# Mutating a nanobody against ribosomal protein uS17

On small ribosomal subunit protein uS17, the starting nanobody covers a patch of β-strands where nonpolar side chains and exposed backbone are bordered by charged residues. Structures and binding effects alike are computed here, not measured.

Target sequence: MRAVVVGNEVIEPPQKEDCGDKKCPFHGDVTVRGQLMVGRVVSDRMQRTVVVAREAARYVPKYKRYMRVTYKIHAHNPPCVNAHAGDVVLLGETRKLAKTVNFVVLKVIKKAKEGEQ

Starting nanobody: QVQLVESGGGSVQAGGSLRLSCAASGTTSSIKYMGWFRQAPGKEREGVAALFTGDGITYYADSVKGRFTVSLDNAKNTVYLQMNSLKPEDTALYYCAAVSYYISEYLDPELWNYWGQGTQVTVSA

Numbering runs sequentially along each chain. The nanobody's CDR3 loop lies across target Q35 to V38 and L90, also reaching E9, R54, E55 and K110. Every mutation is in the binder, and each design is compared with the parent sequence, the best so far.

## S104L

CDR3 residue S104 rests against target E55 and hydrogen-bonds to its backbone. With S104L, predicted binding moves downward. The model cannot place the variant reliably. Leucine has no hydroxyl and may be too bulky so near the target backbone.

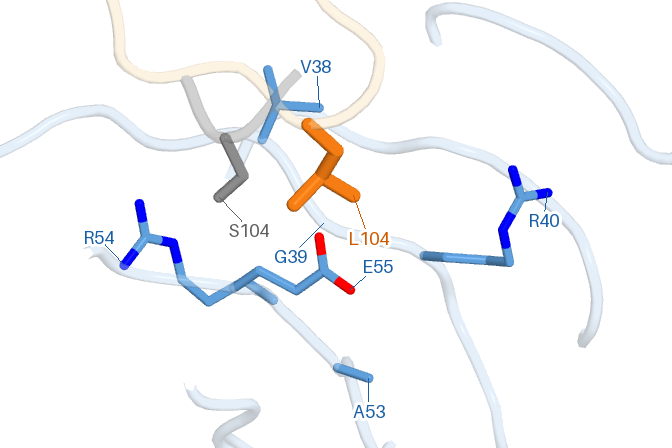
S104L near target V38, R54 and E55, with the old side chain gray, the new one orange and target residues blue. The close-ups each come from a single predicted structure, whose polar contacts are dashed; the text follows the consensus of the predictions, so the two can differ.

## E105Y

E105, in CDR3, only grazes target R40. For the E105Y variant, the computed strength of binding shrinks. Its position on the target is uncertain, though a large ring may be hard to fit here.

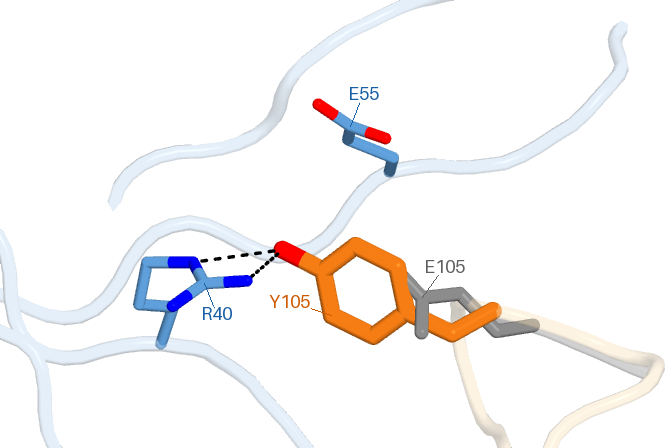
E105Y beside target R40 and E55.

## Y101M

Y101 of CDR3 lies on the nonpolar cluster of target L36, V38 and L90. Following Y101M, the target is expected to be bound less well than by the parent. No dependable complex emerges. Methionine is hydrophobic but flexible, and perhaps fills this site less firmly.

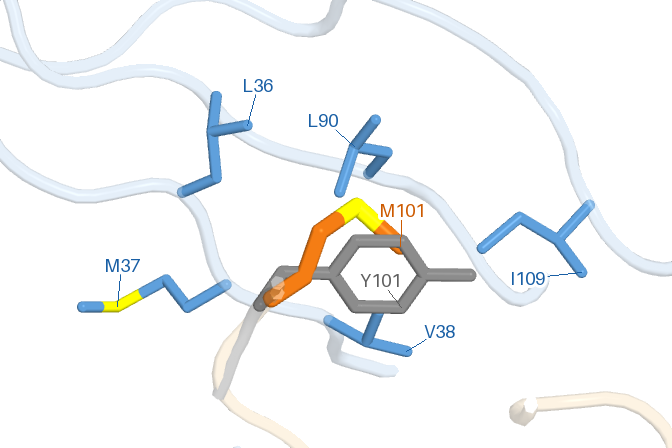
Y101M overlaid on the parent's pose, near target L36, V38 and L90.

## S30T + Y101H + Y102F

S30 in CDR1 brushes target N8, and Y101 covers the nonpolar cluster. CDR3 residue Y102 contacts target Q35 and M37 while pairing its backbone with L36 and V38. With S30T + Y101H + Y102F, predicted binding comes out weaker. The pose is unreliable. Histidine may be too polar for the cluster, but the three effects cannot be separated.

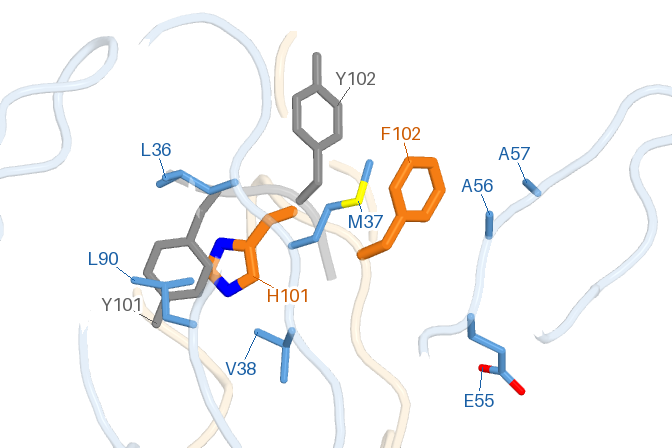
Y101H and Y102F near target L36, M37, V38 and L90.

## Y102N

Y102, whose ring lies against target Q35 and M37, now changes alone to asparagine. The modelled outcome is a decline in binding, with no well-defined complex. A short amide probably cannot replace the ring's broad contact.

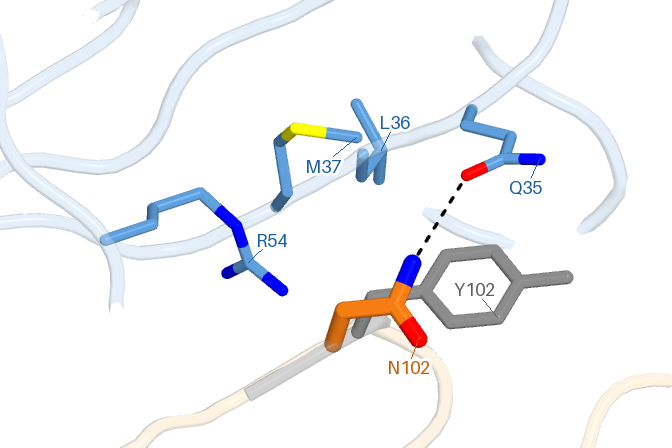
Y102N beside target Q35 and M37.

## I103L + E105S + E110D

In CDR3, I103 contacts target V38 and hydrogen-bonds through its backbone to R54. Binder E105 skims target R40, and binder E110 forms a salt bridge with target K110. Introducing I103L + E105S + E110D increases predicted affinity, and this design becomes the parent sequence.

D110 keeps the salt bridge, but L103 only grazes target V38 and R54, S105 has no steady partner, and S104 stops packing against target E55. These contacts do not explain the gain, and no single mutation can be credited.

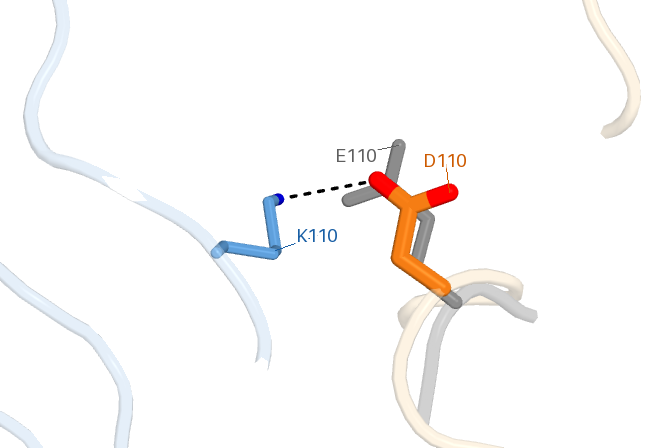
E110D opposite target K110.

## Y101D + S104A + D110R

Y101 covers the nonpolar cluster, S104 touches target R54 and bonds to the E55 backbone, and D110 pairs with target K110. For Y101D + S104A + D110R, the predicted direction of binding is downward. No trustworthy pose results. A charge on a nonpolar patch, a missing hydroxyl and an arginine facing lysine could each contribute.

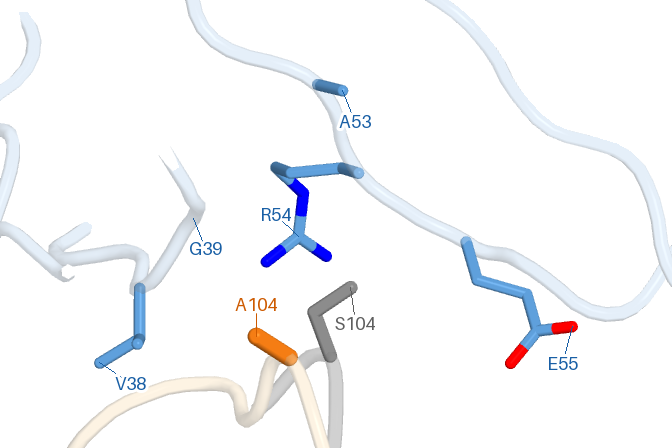
S104A overlaid on the parent's pose, near target R54 and E55.

## V99M

V99, early in CDR3, has no steady contact with the target. For the V99M variant, computed binding grows much stronger, and the mutation is carried forward.

M99 reaches target V38, and the pose shifts. S104 gains a backbone-to-backbone hydrogen bond with target V38 while losing its side-chain bond to the E55 backbone. Y101 replaces S100 in touching and hydrogen-bonding to target E9. The longer nonpolar side chain likely helps reseat the loop along the strand.

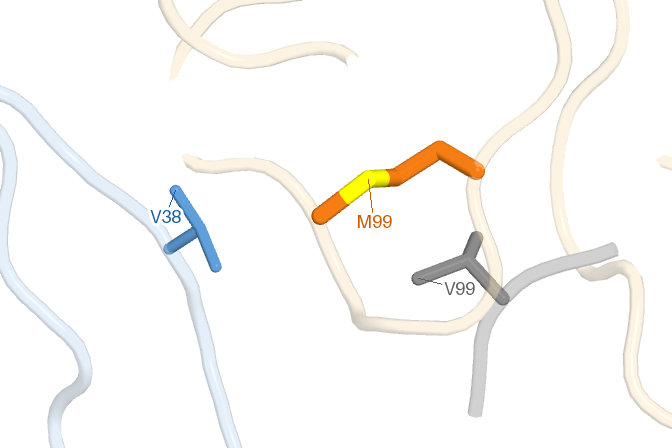
V99M beside target V38.

## T28I

T28, in CDR1, makes no lasting target contact. Following T28I, the target is predicted to be bound far less well. The variant cannot be placed with confidence, and the contacts offer no explanation.

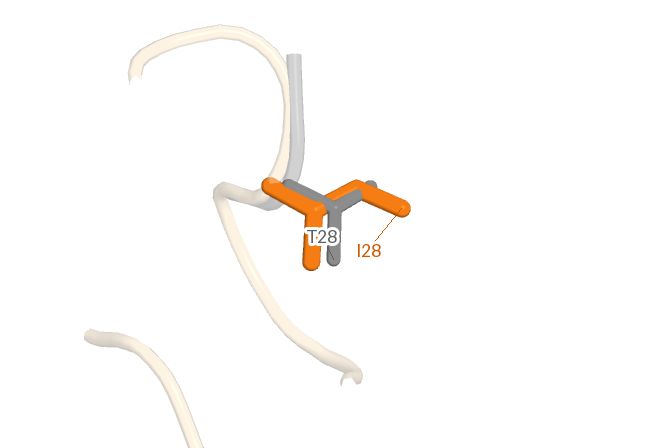
T28I overlaid on the parent's pose, with no target residue close enough to draw.

## Y101I

Y101 now touches and hydrogen-bonds to target E9 as well as covering L36, V38 and L90. With Y101I, predicted binding comes out stronger, giving a new parent sequence.

I101 gives up target E9, keeps the cluster and adds M37. Its compact, β-branched side chain probably suits both the nonpolar surface and an extended backbone. Methionine's result, albeit in an earlier parent, suggests that hydrophobicity alone is insufficient.

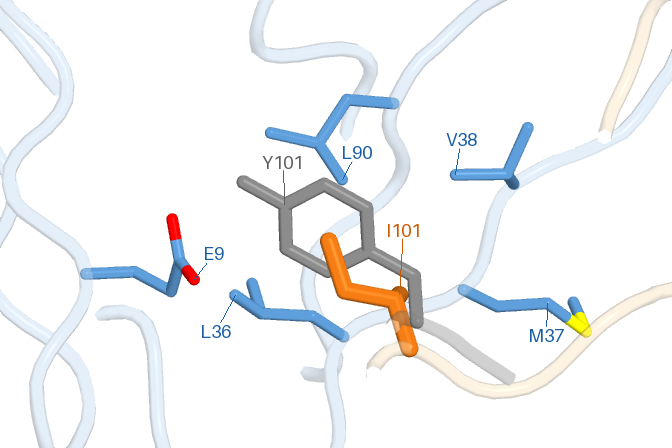
Y101I among target E9, L36, M37, V38 and L90.

## Y102R + S104G + D108V

Y102 lies against target Q35 and M37. S104 now nestles by target M37 and R54, hydrogen-bonding to the backbone of V38, A53 and E55, while CDR3 residue D108 forms a salt bridge with target R40. Y102R + S104G + D108V changes all three, and the modelled outcome is a steep decline in binding. The pose is unresolved. Losing a ring, a hydroxyl and a charge pair together plausibly accounts for this.

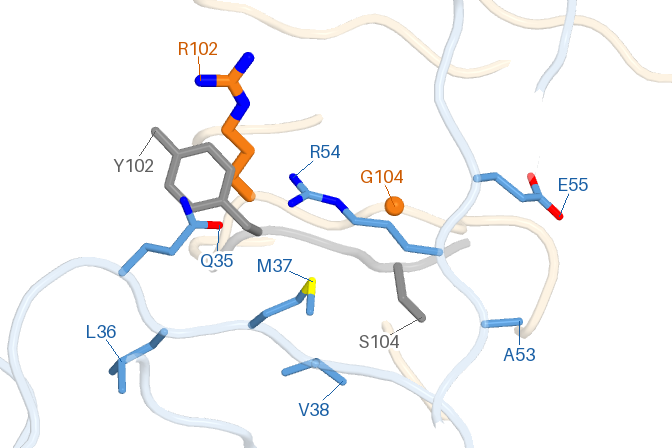
Y102R and S104G overlaid on the parent's pose, near target Q35, M37, V38 and R54.

## S104D + D108G + D110K

S104 bonds to the target backbone, D108 pairs with target R40, and D110 with both R40 and K110. Introducing S104D + D108G + D110K sharply decreases predicted affinity, leaving no credible pose. The loop loses both acids facing this basic patch and gains a charge near backbone carbonyls, all plausibly unfavorable.

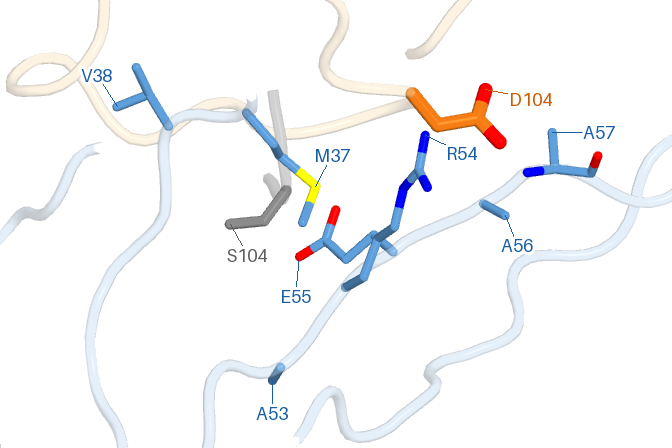
S104D overlaid on the parent's pose, near target V38, A53, R54 and E55.

## D108P

Here D108, the salt-bridge partner of target R40, changes alone. With D108P, computed binding moves steeply downward, and the binder's placement is uncertain. Proline removes the charge and constrains the backbone, and either could be responsible.

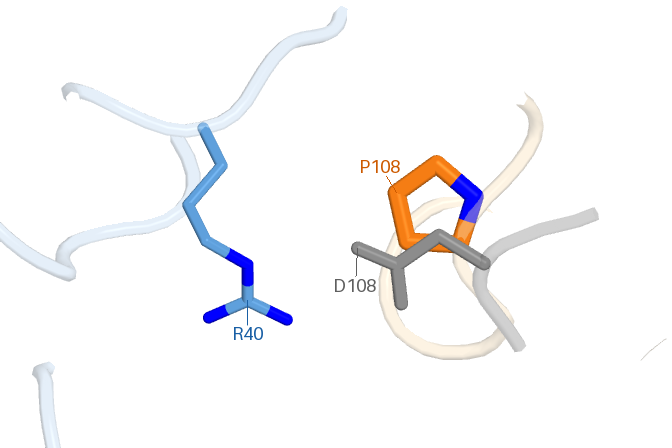
D108P overlaid on the parent's pose, near target R40.

## T28I with I101 present

T28 still has no steady target partner. For this T28I variant, the predicted strength of binding stays about the same, and the parent is retained. I28 makes no steady contact either. Its earlier penalty may therefore reflect that parent, or uncertainty in the prediction, more than any local clash.

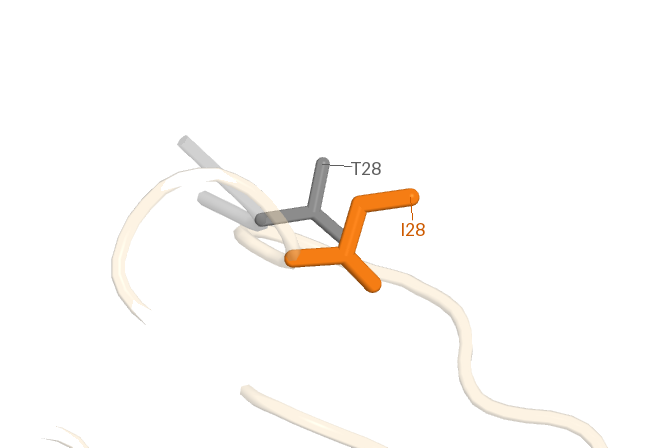
T28I, with no target residue near enough to show.

## Y59F + Y102Q + Y106N

Y59 in CDR2 touches target A57, and Y102 touches target Q35 and M37. Y106 in CDR3 rests on target E55 and hydrogen-bonds to its backbone. Following Y59F + Y102Q + Y106N, the target is expected to be bound much less well. No reliable arrangement is found. Replacing two rings with amides may cost packing, consistent with Y102N, although no mutation is isolated here.

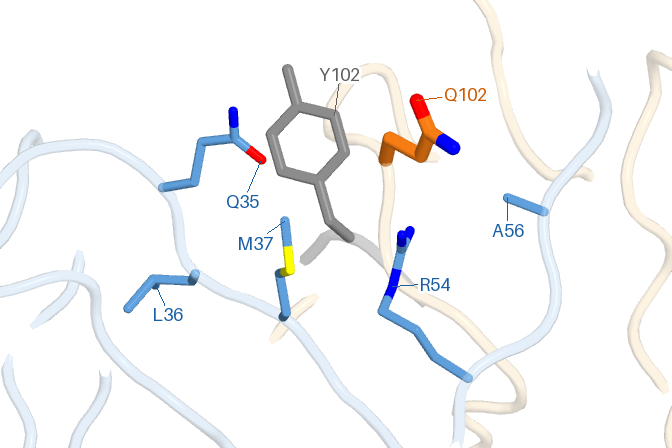
Y102Q near target Q35, M37 and R54.

## I101T + S104T + Y106S

I101 fills the nonpolar cluster, S104 bonds along the target backbone, and Y106 lies on target E55. With I101T + S104T + Y106S, predicted binding comes out far weaker.

T101 loses target L90, and S106 scarcely reaches E55. T104 keeps its backbone pairing and its bond to target A53, but loses the side-chain bond to V38 and now packs against G39, V52 and R54. L103 gains contact with target V38. Reduced coverage at binder positions 101 and 106 may outweigh the new contacts.

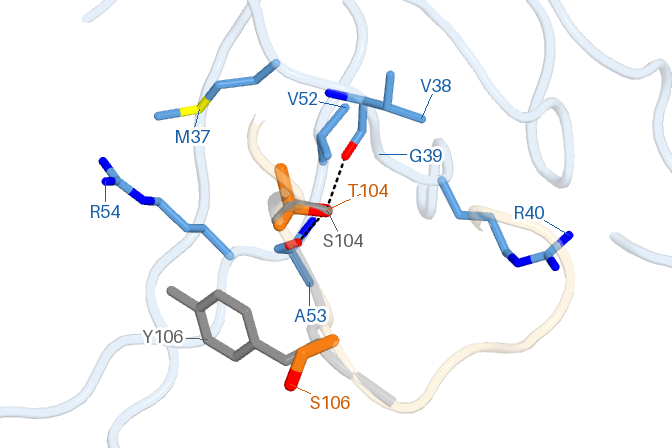
S104T and Y106S near target M37, V38, V52, A53 and R54.

## The resulting nanobody

The best design carries V99M + Y101I + I103L + E105S + E110D. It is predicted to bind far better than the starting nanobody, with moderate confidence in the modelled interface.

Final sequence: QVQLVESGGGSVQAGGSLRLSCAASGTTSSIKYMGWFRQAPGKEREGVAALFTGDGITYYADSVKGRFTVSLDNAKNTVYLQMNSLKPEDTALYYCAAMSIYLSSYLDPDLWNYWGQGTQVTVSA

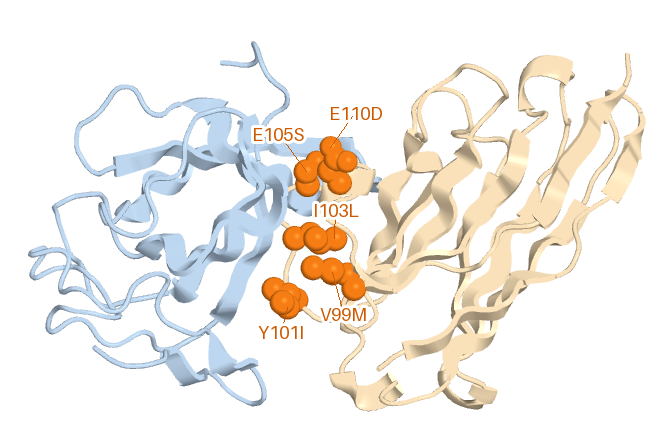
The final complex, with the target pale blue, the binder pale orange and mutated side chains as orange spheres.

## What this target wants from a binder

The predictions favor a CDR3 that lies along the target strand around V38. Nonpolar side chains cover it: a long methionine at binder position 99, and a compact isoleucine at 101 that also reaches target L36, M37 and L90. Binder L111 adds contact with target V38, G39 and V88.

They also favor keeping tyrosine at binder position 102 against target Q35 and M37, and a small serine at 104 for backbone hydrogen bonds. Acids at binder positions 108 and 110 complement target R40 and K110. Binder S105 and Y106 hydrogen-bond to target E55, though their individual contributions are unresolved.

The changes to avoid are bulk at binder positions 104 and 105, loss of the ring at 102, and proline at 108. Polar residues at 101 and positive charge at 110 also look unfavorable, but that evidence comes only from combined mutations.